The binder, an antibody Fv, covered a surface of hydrophobic helical residues and adjoining, more polar loops on a DNA-binding MurR/RpiR family transcriptional regulator from Rhizobiaceae. All structures and binding effects described here were computed, not measured.

Target sequence: MDAHSSQTTNGYPVEPPDSVEGLKALVVSRRLEFPERMRQIGMYAFQHPHQMAFMTIQEIARATGTSASSVHRFAKTFGFDDYTALRRVFQKHIALTARENDGRA

Starting design: VH: QVQLVQSGAEVKKPGSSVKVSCKASGGSFGNYVISWVRQAPGQGLEWMGGIVADFNISNYAQKFQGRVTITADESSAYMELSSLRSEDTAVYYCATDDGLTVPTGMDYWGQGTLVTVSS VL: DIQMTQSPSTLSASVGDRVTITCRASQNIGYGLAWYQQKPGKAPNLLIYKASTLHTGVPSRFSGSGSGTEFTLTISSLQPDDLATYYCQQPIIRSTFGQGTKVEVK

Structure prediction before any mutation:
Amino acid sequence: MDAHSSQTTNGYPVEPPDSVEGLKALVVSRRLEFPERMRQIGMYAFQHPHQMAFMTIQEIARATGTSASSVHRFAKTFGFDDYTALRRVFQKHIALTARENDGRA
Amino acid sequence: QVQLVQSGAEVKKPGSSVKVSCKASGGSFGNYVISWVRQAPGQGLEWMGGIVADFNISNYAQKFQGRVTITADESSAYMELSSLRSEDTAVYYCATDDGLTVPTGMDYWGQGTLVTVSS
Amino acid sequence: DIQMTQSPSTLSASVGDRVTITCRASQNIGYGLAWYQQKPGKAPNLLIYKASTLHTGVPSRFSGSGSGTEFTLTISSLQPDDLATYYCQQPIIRSTFGQGTKVEVK
């Protein structure tokens, strides 16, 4: 009776994480399939979280040598409805990191 | 066609740290997940954590969170375990699966590195 | 974390016997189960992944089945070379292994 997702790995549904740490855990756990274009986007995303937070889908496609449809599909791989939902996870991450680095509330 | 060669055996005192290396030959770790698995004498296999080298991201077993650090470069992976205790005496293996594209299972294993923790 | 429980812990059988080892997950892991064989003094070898897919070079007497929470490794006709300890493993989020099943040949 568990929730159904259109994206499965090993027959196990993928639900979108709410943090960059959750994204990393999904990748390392091998729950996701990463074809070559998804791998190229992943390499960029985890090395450039600030850019992921603020760039448009077209800018990301250009930076990764892929297409907007591939960047959209990358978000879907993690269980997000669209790129905007994935982007919010990176925006949250950048905001939290900025507060920690400043050492003030 | 990946061969994994690990660093040699180590003898350590309680409270110290150990860093075990795992080198790929015949290729790079690029799109592989590198896992570290240990086995205490007469005991079963225990997954410690893993890293996706291309992404430089890692995830750890809850038991080892805070004591283990797994890193990688182009052709090598490293596992560092701190605050060693006698129960950390084990053979430590690195292992890979066949890349991010289609997960398979850990089909390449290093030869193992014995770490002995004694006073 | 997801617990994996194997049974039996130790198994003695004769050459030619059909041997069955079971692995139970504490929660649904889909098909995401691997089986490994380990001989004394050696690193483990992958036998089966995705519950039922035989790894390249593994003899056809080995087979796997199951999904969800219950999985089975079967050796259709035990050979002397099958003396080993067998482990199941789930790779979901934080991977875990079963405690192992030691197979002895009489």
């Amino acid at each position: 009776m568990d929730a159904h997702s259109s994206q499965t790995t090993n027959g196990y549904p993928v639900e979108p994480p709410d943090s960059v740490e959750g994204l990393k855990a999904l990748v390392v756990s091998r729950r996701l399939e990463f074809p070559e274009r998804m791998r190229q986007i992943g390499m960029y995303a985890f090395q450039h979280p600030h850019q992921m937070a603020f760039m448009t889908i077209q800018e990301i496609a250009r930076a990764t040598g892929t297409s907007a449809s591939s960047v959209h599909r990358f978000a879907k791989t993690f269980g997000f409805d669209d790129y905007t939902a994935l982007r919010r996870v990176f925006q949250k991450h950048i905001a939290l990191t900025a507060r920690e680095n400043d050492g003030r509330a | 066609q990946v061969q994994l060669v690990q660093s040699g055996a180590e003898v350590k005192k309680p409270g110290s740290s150990v860093k075990v290396s795992c080198k790929a030959s015949g290729g790079s770790f690029g799109n592989y997940v590198i896992s570290w698995v240990r086995q205490a004498p007469g005991q079963g296999l225990e997954w410690m954590g893993g890293i996706v080298a291309d992404f430089n991201i890692s995830n750890y077993a809850q038991k080892f969170q805070g004591r283990v650090t797994i890193t990688a470069d182009e052709s090598s992976a490293y596992m560092e375990l701190s605050s060693l205790r006698s129960e950390d005496t084990a053979v430590y293996y690195c292992a890979t699966d066949d890349g991010l594209t289609v997960p398979t299972g850990m089909d390449y294993w290093g030869q193992g590195t014995l770490v002995t923790v004694s006073s | 974390d997801i617990q994996m429980t194997q049974s039996p812990s130790t198994l003695s059988a004769s050459v030619g016997d059909r041997v069955t080892i079971t692995c139970r997950a504490s929660q649904n892991i889909g098909y995401g189960l691997a089986w490994y064989q380990q001989k004394p003094g050696k690193a483990p070898n992958l036998l089966i992944y995705k519950a039922s897919t035989l790894h390249t070079g593994v003899p056809s007497r080995f087979s796997g089945s199951g999904s969800g929470t219950e999985f089975t490794l079967t050796i259709s006709s035990l050979q002397p070379d099958d003396l080993a300890t067998y482990y199941c493993q789930q790779p979901i989020i934080r991977s875990t292994f079963g405690q192992g099943t030691k197979v002895e040949v009489k």

Residues are numbered sequentially along each chain, without an antibody numbering scheme. Binder residues are marked VH or VL, and unmarked residues belong to the target.

At the start, CDR-H2 lay across the helices, with VH Phe55 against Val27, Phe34, Arg39, Gly42, Met43 and Phe46. VH Asp54 formed a salt bridge with Arg39, and VH Asp97 with Arg30. VL reached the loop residues Asn10, Tyr12 and Arg31.

## Trial 1: CDR-H3

VH L100D decreased predicted affinity. The leucine had only grazed Val27, Leu32, Glu33 and Phe34, and the variant could not be placed reliably. A carboxylate may have been unwelcome beside hydrophobic residues and Glu33, though no contacts confirmed this.

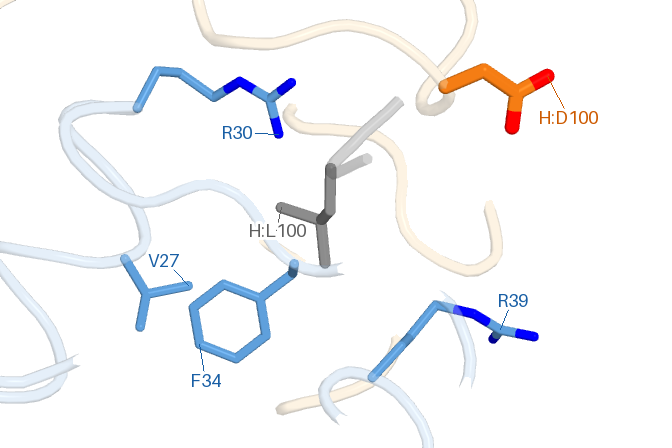
VH L100D laid onto the earlier pose near Val27, Arg30, Phe34 and Arg39, with the old side chain gray, the new one orange and target residues blue. In every panel, a dashed line is a polar contact in that particular model; the text counts only contacts that most of the models share.

## Trial 2: CDR-H2 and CDR-L3

VH F55V + VH I57V + VL I93L was expected to be a weaker binder. VH Phe55 had covered the hydrophobic patch, VH Ile57 had lain against Lys24, Val27, Val28 and Phe46, and VL Ile93 had hardly reached the target. Losing the ring was a plausible cause, but the variant's pose was uncertain and the edits could not be separated.

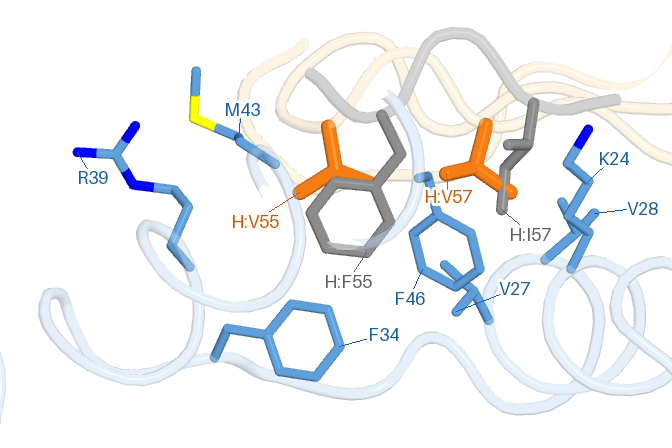
VH F55V + VH I57V with Lys24, Val27, Val28, Phe34, Arg39, Met43 and Phe46.

## Trial 3: CDR-H3

VH L100K was predicted to be harmless, with no clear benefit. The lysine made no lasting contact in place of the leucine's marginal ones, while VL Ile92 gained a backbone hydrogen bond to Ser29. The starting design remained the running best.

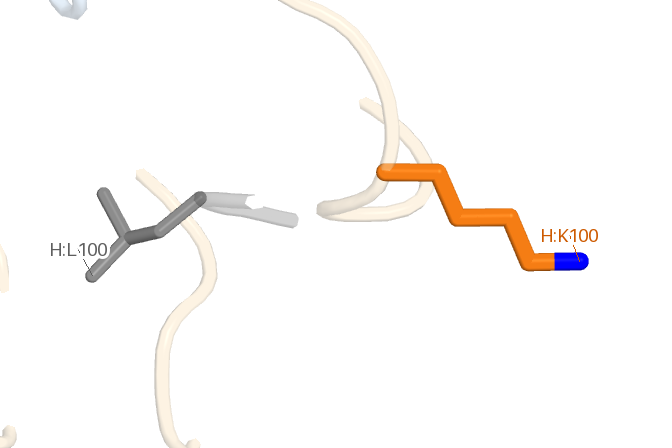
VH L100K with the old binder laid onto the new pose and no target residue close enough to draw.

## Trial 4: CDR-H2

With VH I57A, predicted affinity increased, and the edit was carried forward. Of the isoleucine's partners, alanine kept only Lys24, but VH Val33 gained Val28 and VH Pro103 gained Glu33. Removing a branched side chain may have let the other loops settle closer.

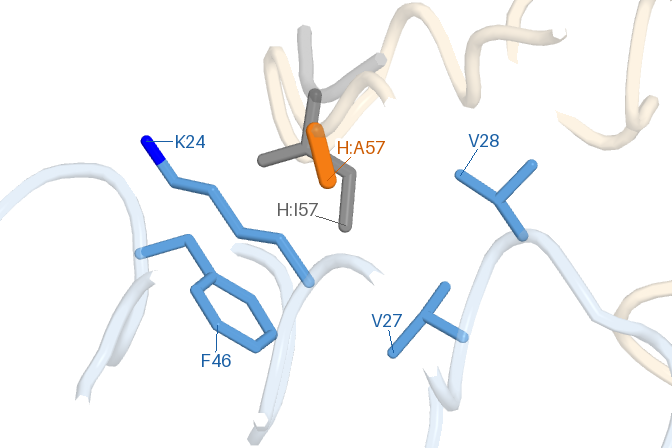
VH I57A with Lys24, Val27, Val28 and Phe46.

## Trial 5: CDR-H2

VH A57H was predicted to be very harmful. Alanine had rested against Lys24, whereas the histidine variant had no dependable pose. A bulky, polar ring probably fitted poorly so close to the helix.

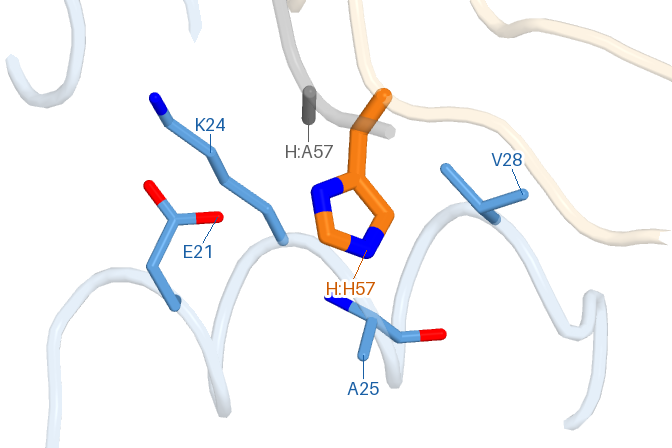
VH A57H with Glu21, Lys24, Ala25 and Val28.

## Trial 6: CDR-H3

VH L100K, now on the VH Ala57 background, increased predicted affinity and joined the running best. Here the leucine had packed against Arg39 and shared a main-chain hydrogen bond with Phe34, while the lysine merely brushed Arg30.

The benefit therefore seemed indirect. VH Asn31 gained a backbone hydrogen bond to Arg30, VH Asn56 met Gln47 and VH Ala57 met Phe46, although some packing on Arg30, Glu33 and Phe34 was lost. Comparison with trial 3 showed that an edit's effect could depend on its background.

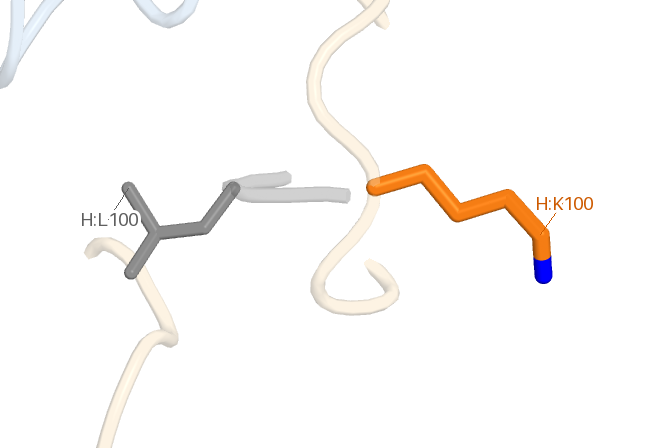
VH L100K with the old binder laid onto the new pose and no target residue near enough to show.

## Trial 7: CDR-H2

Predicted affinity fell sharply with VH N56P. Proline added Met43 and Phe46 to the asparagine's contact with Gln47. However, VH Asp54 lost its Met43 packing and its backbone hydrogen bond to Gln47, and VL Ile92 lost its bond to Ser29. Proline restricts the backbone and may have distorted the loop.

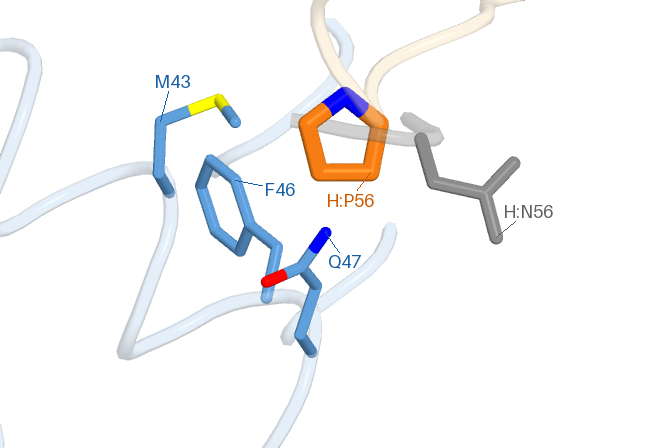
VH N56P with Met43, Phe46 and Gln47.

## Trial 8: CDR-H2

VH F55L + VH N56P + VH S58T gave a weaker predicted binder. Leucine kept much of the ring's packing and added a backbone hydrogen bond to Gln47, but lost Arg39. Proline no longer packed on Gln47, threonine stayed peripheral, and VH Val52 left Val27. The decrease was smaller than with proline alone, so the effects did not simply add.

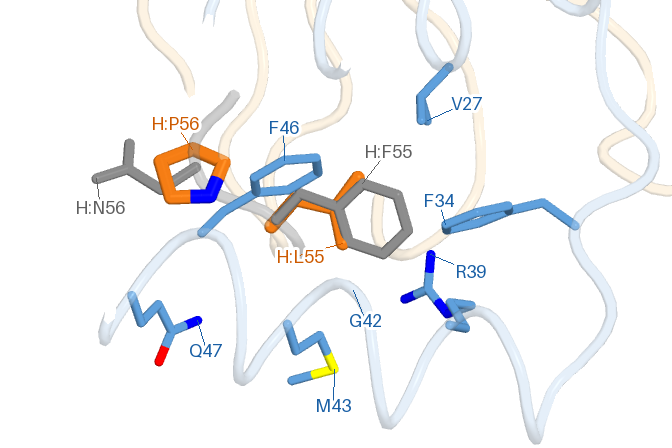
VH F55L + VH N56P with Val27, Phe34, Arg39, Gly42, Met43, Phe46 and Gln47.

## Trial 9: CDR-H2

On its own, VH S58T was predicted to be harmful. Both residues only skimmed Lys24 and Val28. VH Phe55 regained Phe34, but VH Asn56 left Gln47, VH Ala57 left Phe46, and VL Ile92 lost its Ser29 bond. The added branch perhaps shifted the loop.

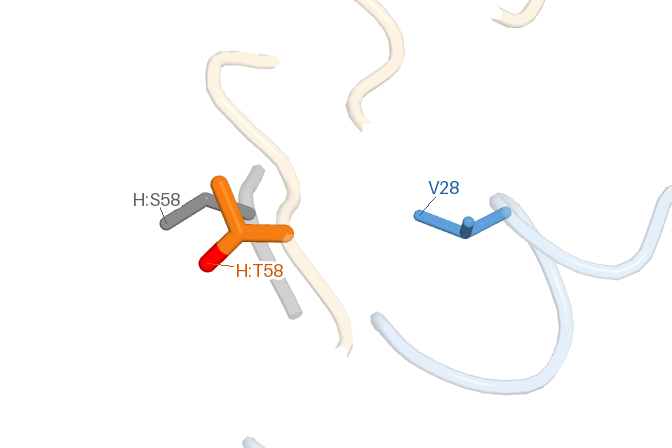
VH S58T with Val28.

## Trial 10: CDR-H3

VH T101E left predicted affinity about the same and was not kept. Threonine had packed against Glu33 and Phe34, while glutamate found no steady partner. Those contacts apparently contributed little.

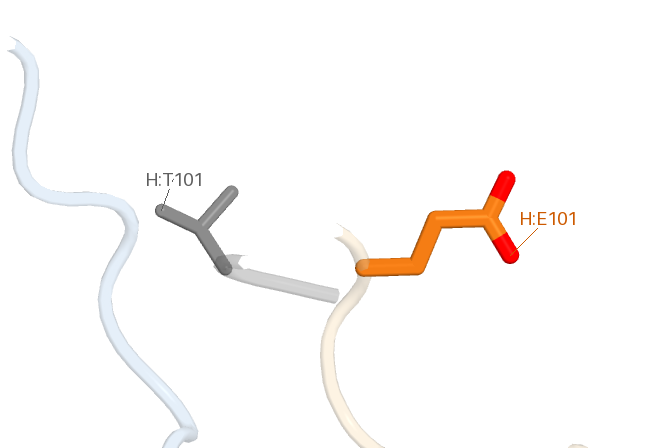
VH T101E with the old binder laid onto the new pose and no target residue within drawing range.

## Trial 11: CDR-H1, CDR-H2 and CDR-L3

VH N31D + VH F55L + VL I92Y was expected to be a much weaker binder. Aspartate kept the asparagine's contacts and added a salt bridge to Arg39. Leucine gained Phe34 but lost Val27 and Phe46, and tyrosine kept Arg31 without the Ser29 bond. VH Asp54 and VH Asn56 both let go of Gln47. The new salt bridge evidently did not offset the losses, though no single edit could be blamed.

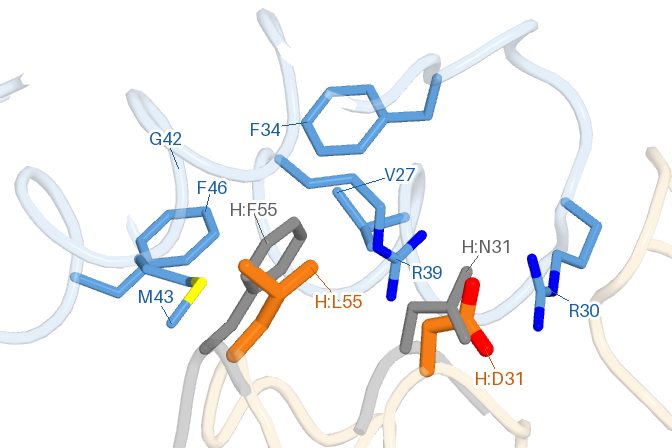
VH N31D + VH F55L with Val27, Arg30, Phe34, Arg39, Gly42, Met43 and Phe46.

## Trial 12: CDR-H3 and CDR-L3

VH P103G + VL I92Y + VL S95F was predicted to be helpful, and all three edits were carried forward. Glycine replaced proline's packing on Arg30 with a main-chain hydrogen bond, plausibly aided by its flexibility and free amide NH. Tyrosine still packed on Arg31 and now made its backbone hydrogen bond there instead of at Ser29. Phenylalanine reached Ser29, where serine had made no stable contact.

In addition, framework VH Trp47 met Val28 and VH Phe55 recovered Phe34. The credit belonged to the combination, since no edit was tested alone.

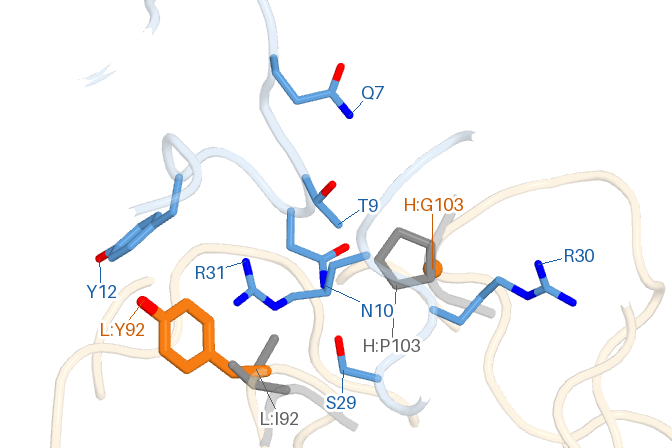
VH P103G + VL I92Y with Gln7, Thr9, Asn10, Tyr12, Ser29, Arg30 and Arg31.

## Trial 13: CDR-H1 and CDR-H3

A large decrease in predicted affinity followed VH V33I + VH D97Y + VH G99L. Isoleucine lost the valine's packing on Val28 and Arg30, and tyrosine gave up the aspartate's salt bridge to Arg30. Leucine reached Phe34 and Arg39, but VH Asn31 also lost its Arg30 bond. Stripping this arginine of its partners was the likeliest cause.

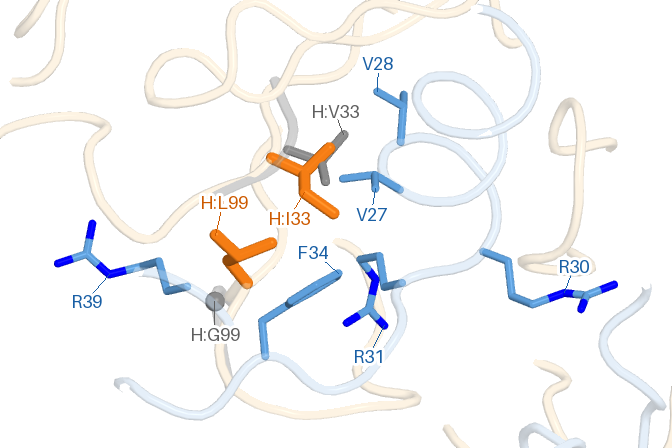
VH V33I + VH G99L with Val27, Val28, Arg30, Arg31, Phe34 and Arg39.

## Trial 14: CDR-H2

VH F55L alone lowered predicted affinity. Leucine retained Phe34, Gly42 and Met43 but lost Val27, Arg39 and Phe46, while VL Arg94 gained a backbone hydrogen bond to Ser29. Hydrophobicity alone seemed insufficient, as the broad aromatic ring spanned more of the patch.

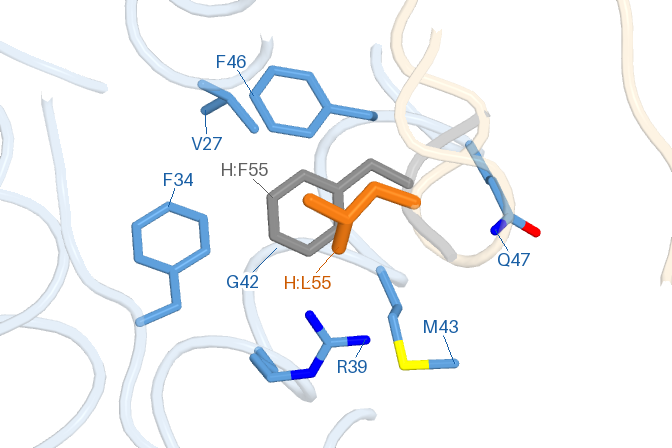
VH F55L with Val27, Phe34, Arg39, Gly42, Met43, Phe46 and Gln47.

## Trial 15: CDR-H1, CDR-H2 and CDR-L3

VH Y32I + VH F55V + VL I93W was predicted to be strongly harmful. Isoleucine lost the tyrosine's faint contact with Arg30, and tryptophan added Leu26 to the existing Ala25 contact. Valine reached only Gly42, Met43 and Phe46, while VH Asp54 lost Met43 and Gln47 and VH Trp47 lost Val28. This was consistent with a need for the ring, though the other edits may have contributed.

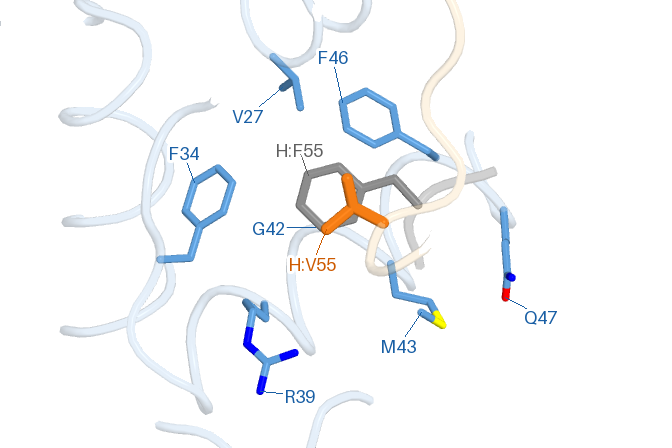
VH F55V with Val27, Phe34, Arg39, Gly42, Met43, Phe46 and Gln47.

## Trial 16: CDR-H1

VH V33A made no clear difference to predicted affinity and was not kept. Alanine held Arg30 but lost Val28. VL Asn28 and VL Tyr31 lost hydrogen bonds to Tyr12 and Asn10, respectively, while VL Gly32 bonded to Tyr12 and VH Val102 reached Asn10 and Arg31. These exchanges apparently balanced.

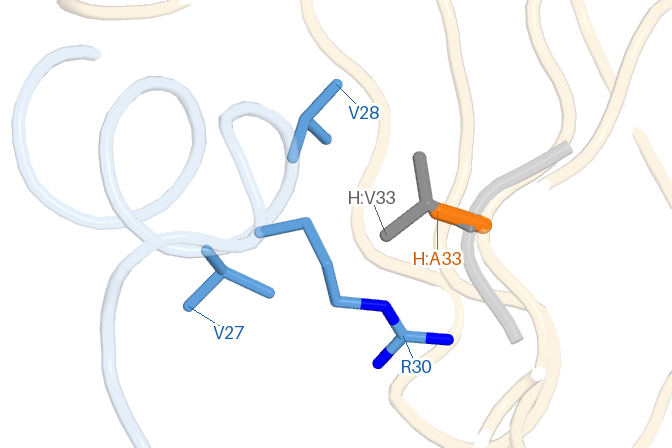
VH V33A with Val27, Val28 and Arg30.

## What the predictions favor

The overall best design came from trial 12 and carried VH I57A + VH L100K + VH P103G + VL I92Y + VL S95F. It had a confidently modelled interface and was expected to be a much stronger binder than the start.

Final design: VH: QVQLVQSGAEVKKPGSSVKVSCKASGGSFGNYVISWVRQAPGQGLEWMGGIVADFNASNYAQKFQGRVTITADESSAYMELSSLRSEDTAVYYCATDDGKTVGTGMDYWGQGTLVTVSS VL: DIQMTQSPSTLSASVGDRVTITCRASQNIGYGLAWYQQKPGKAPNLLIYKASTLHTGVPSRFSGSGSGTEFTLTISSLQPDDLATYYCQQPYIRFTFGQGTKVEVK

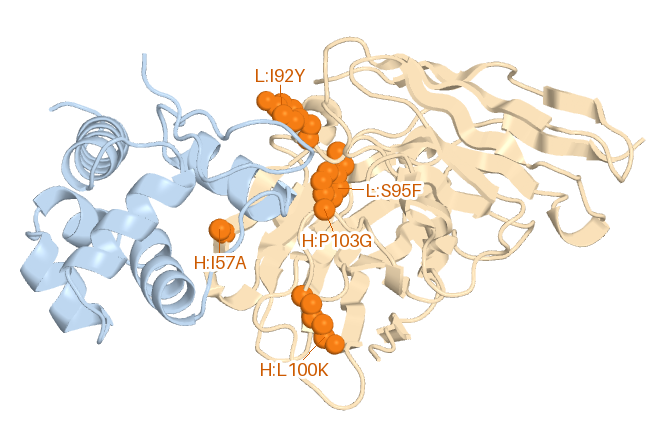
The whole final complex, with the target pale blue, the binder pale orange and side chains that differ from the start as orange spheres.

On the helices, the predictions favored aromatic VH Phe55 across the patch from Val27 to Phe46, with acidic VH Asp54 beside Arg39. They preferred a small alanine at VH position 57 and the original VH Asn56 and VH Ser58 around it.

In the target's loops, they favored surrounding Arg30 with the carboxylate of VH Asp97 and backbone hydrogen bonds from VH Asn31 and VH Gly103. That glycine was favored as a set with aromatic VL Tyr92 and VL Phe95, which met Arg31 and Ser29. Lysine suited VH position 100 once VH Ala57 was present, while VH positions 33 and 101 tolerated alanine and glutamate, respectively.

The predictions argued against smaller aliphatic residues at VH position 55, proline at 56, histidine at 57, threonine at 58 and aspartate at 100. They also disfavored new contacts gained at the expense of the CDR-H2 fit or the network around Arg30.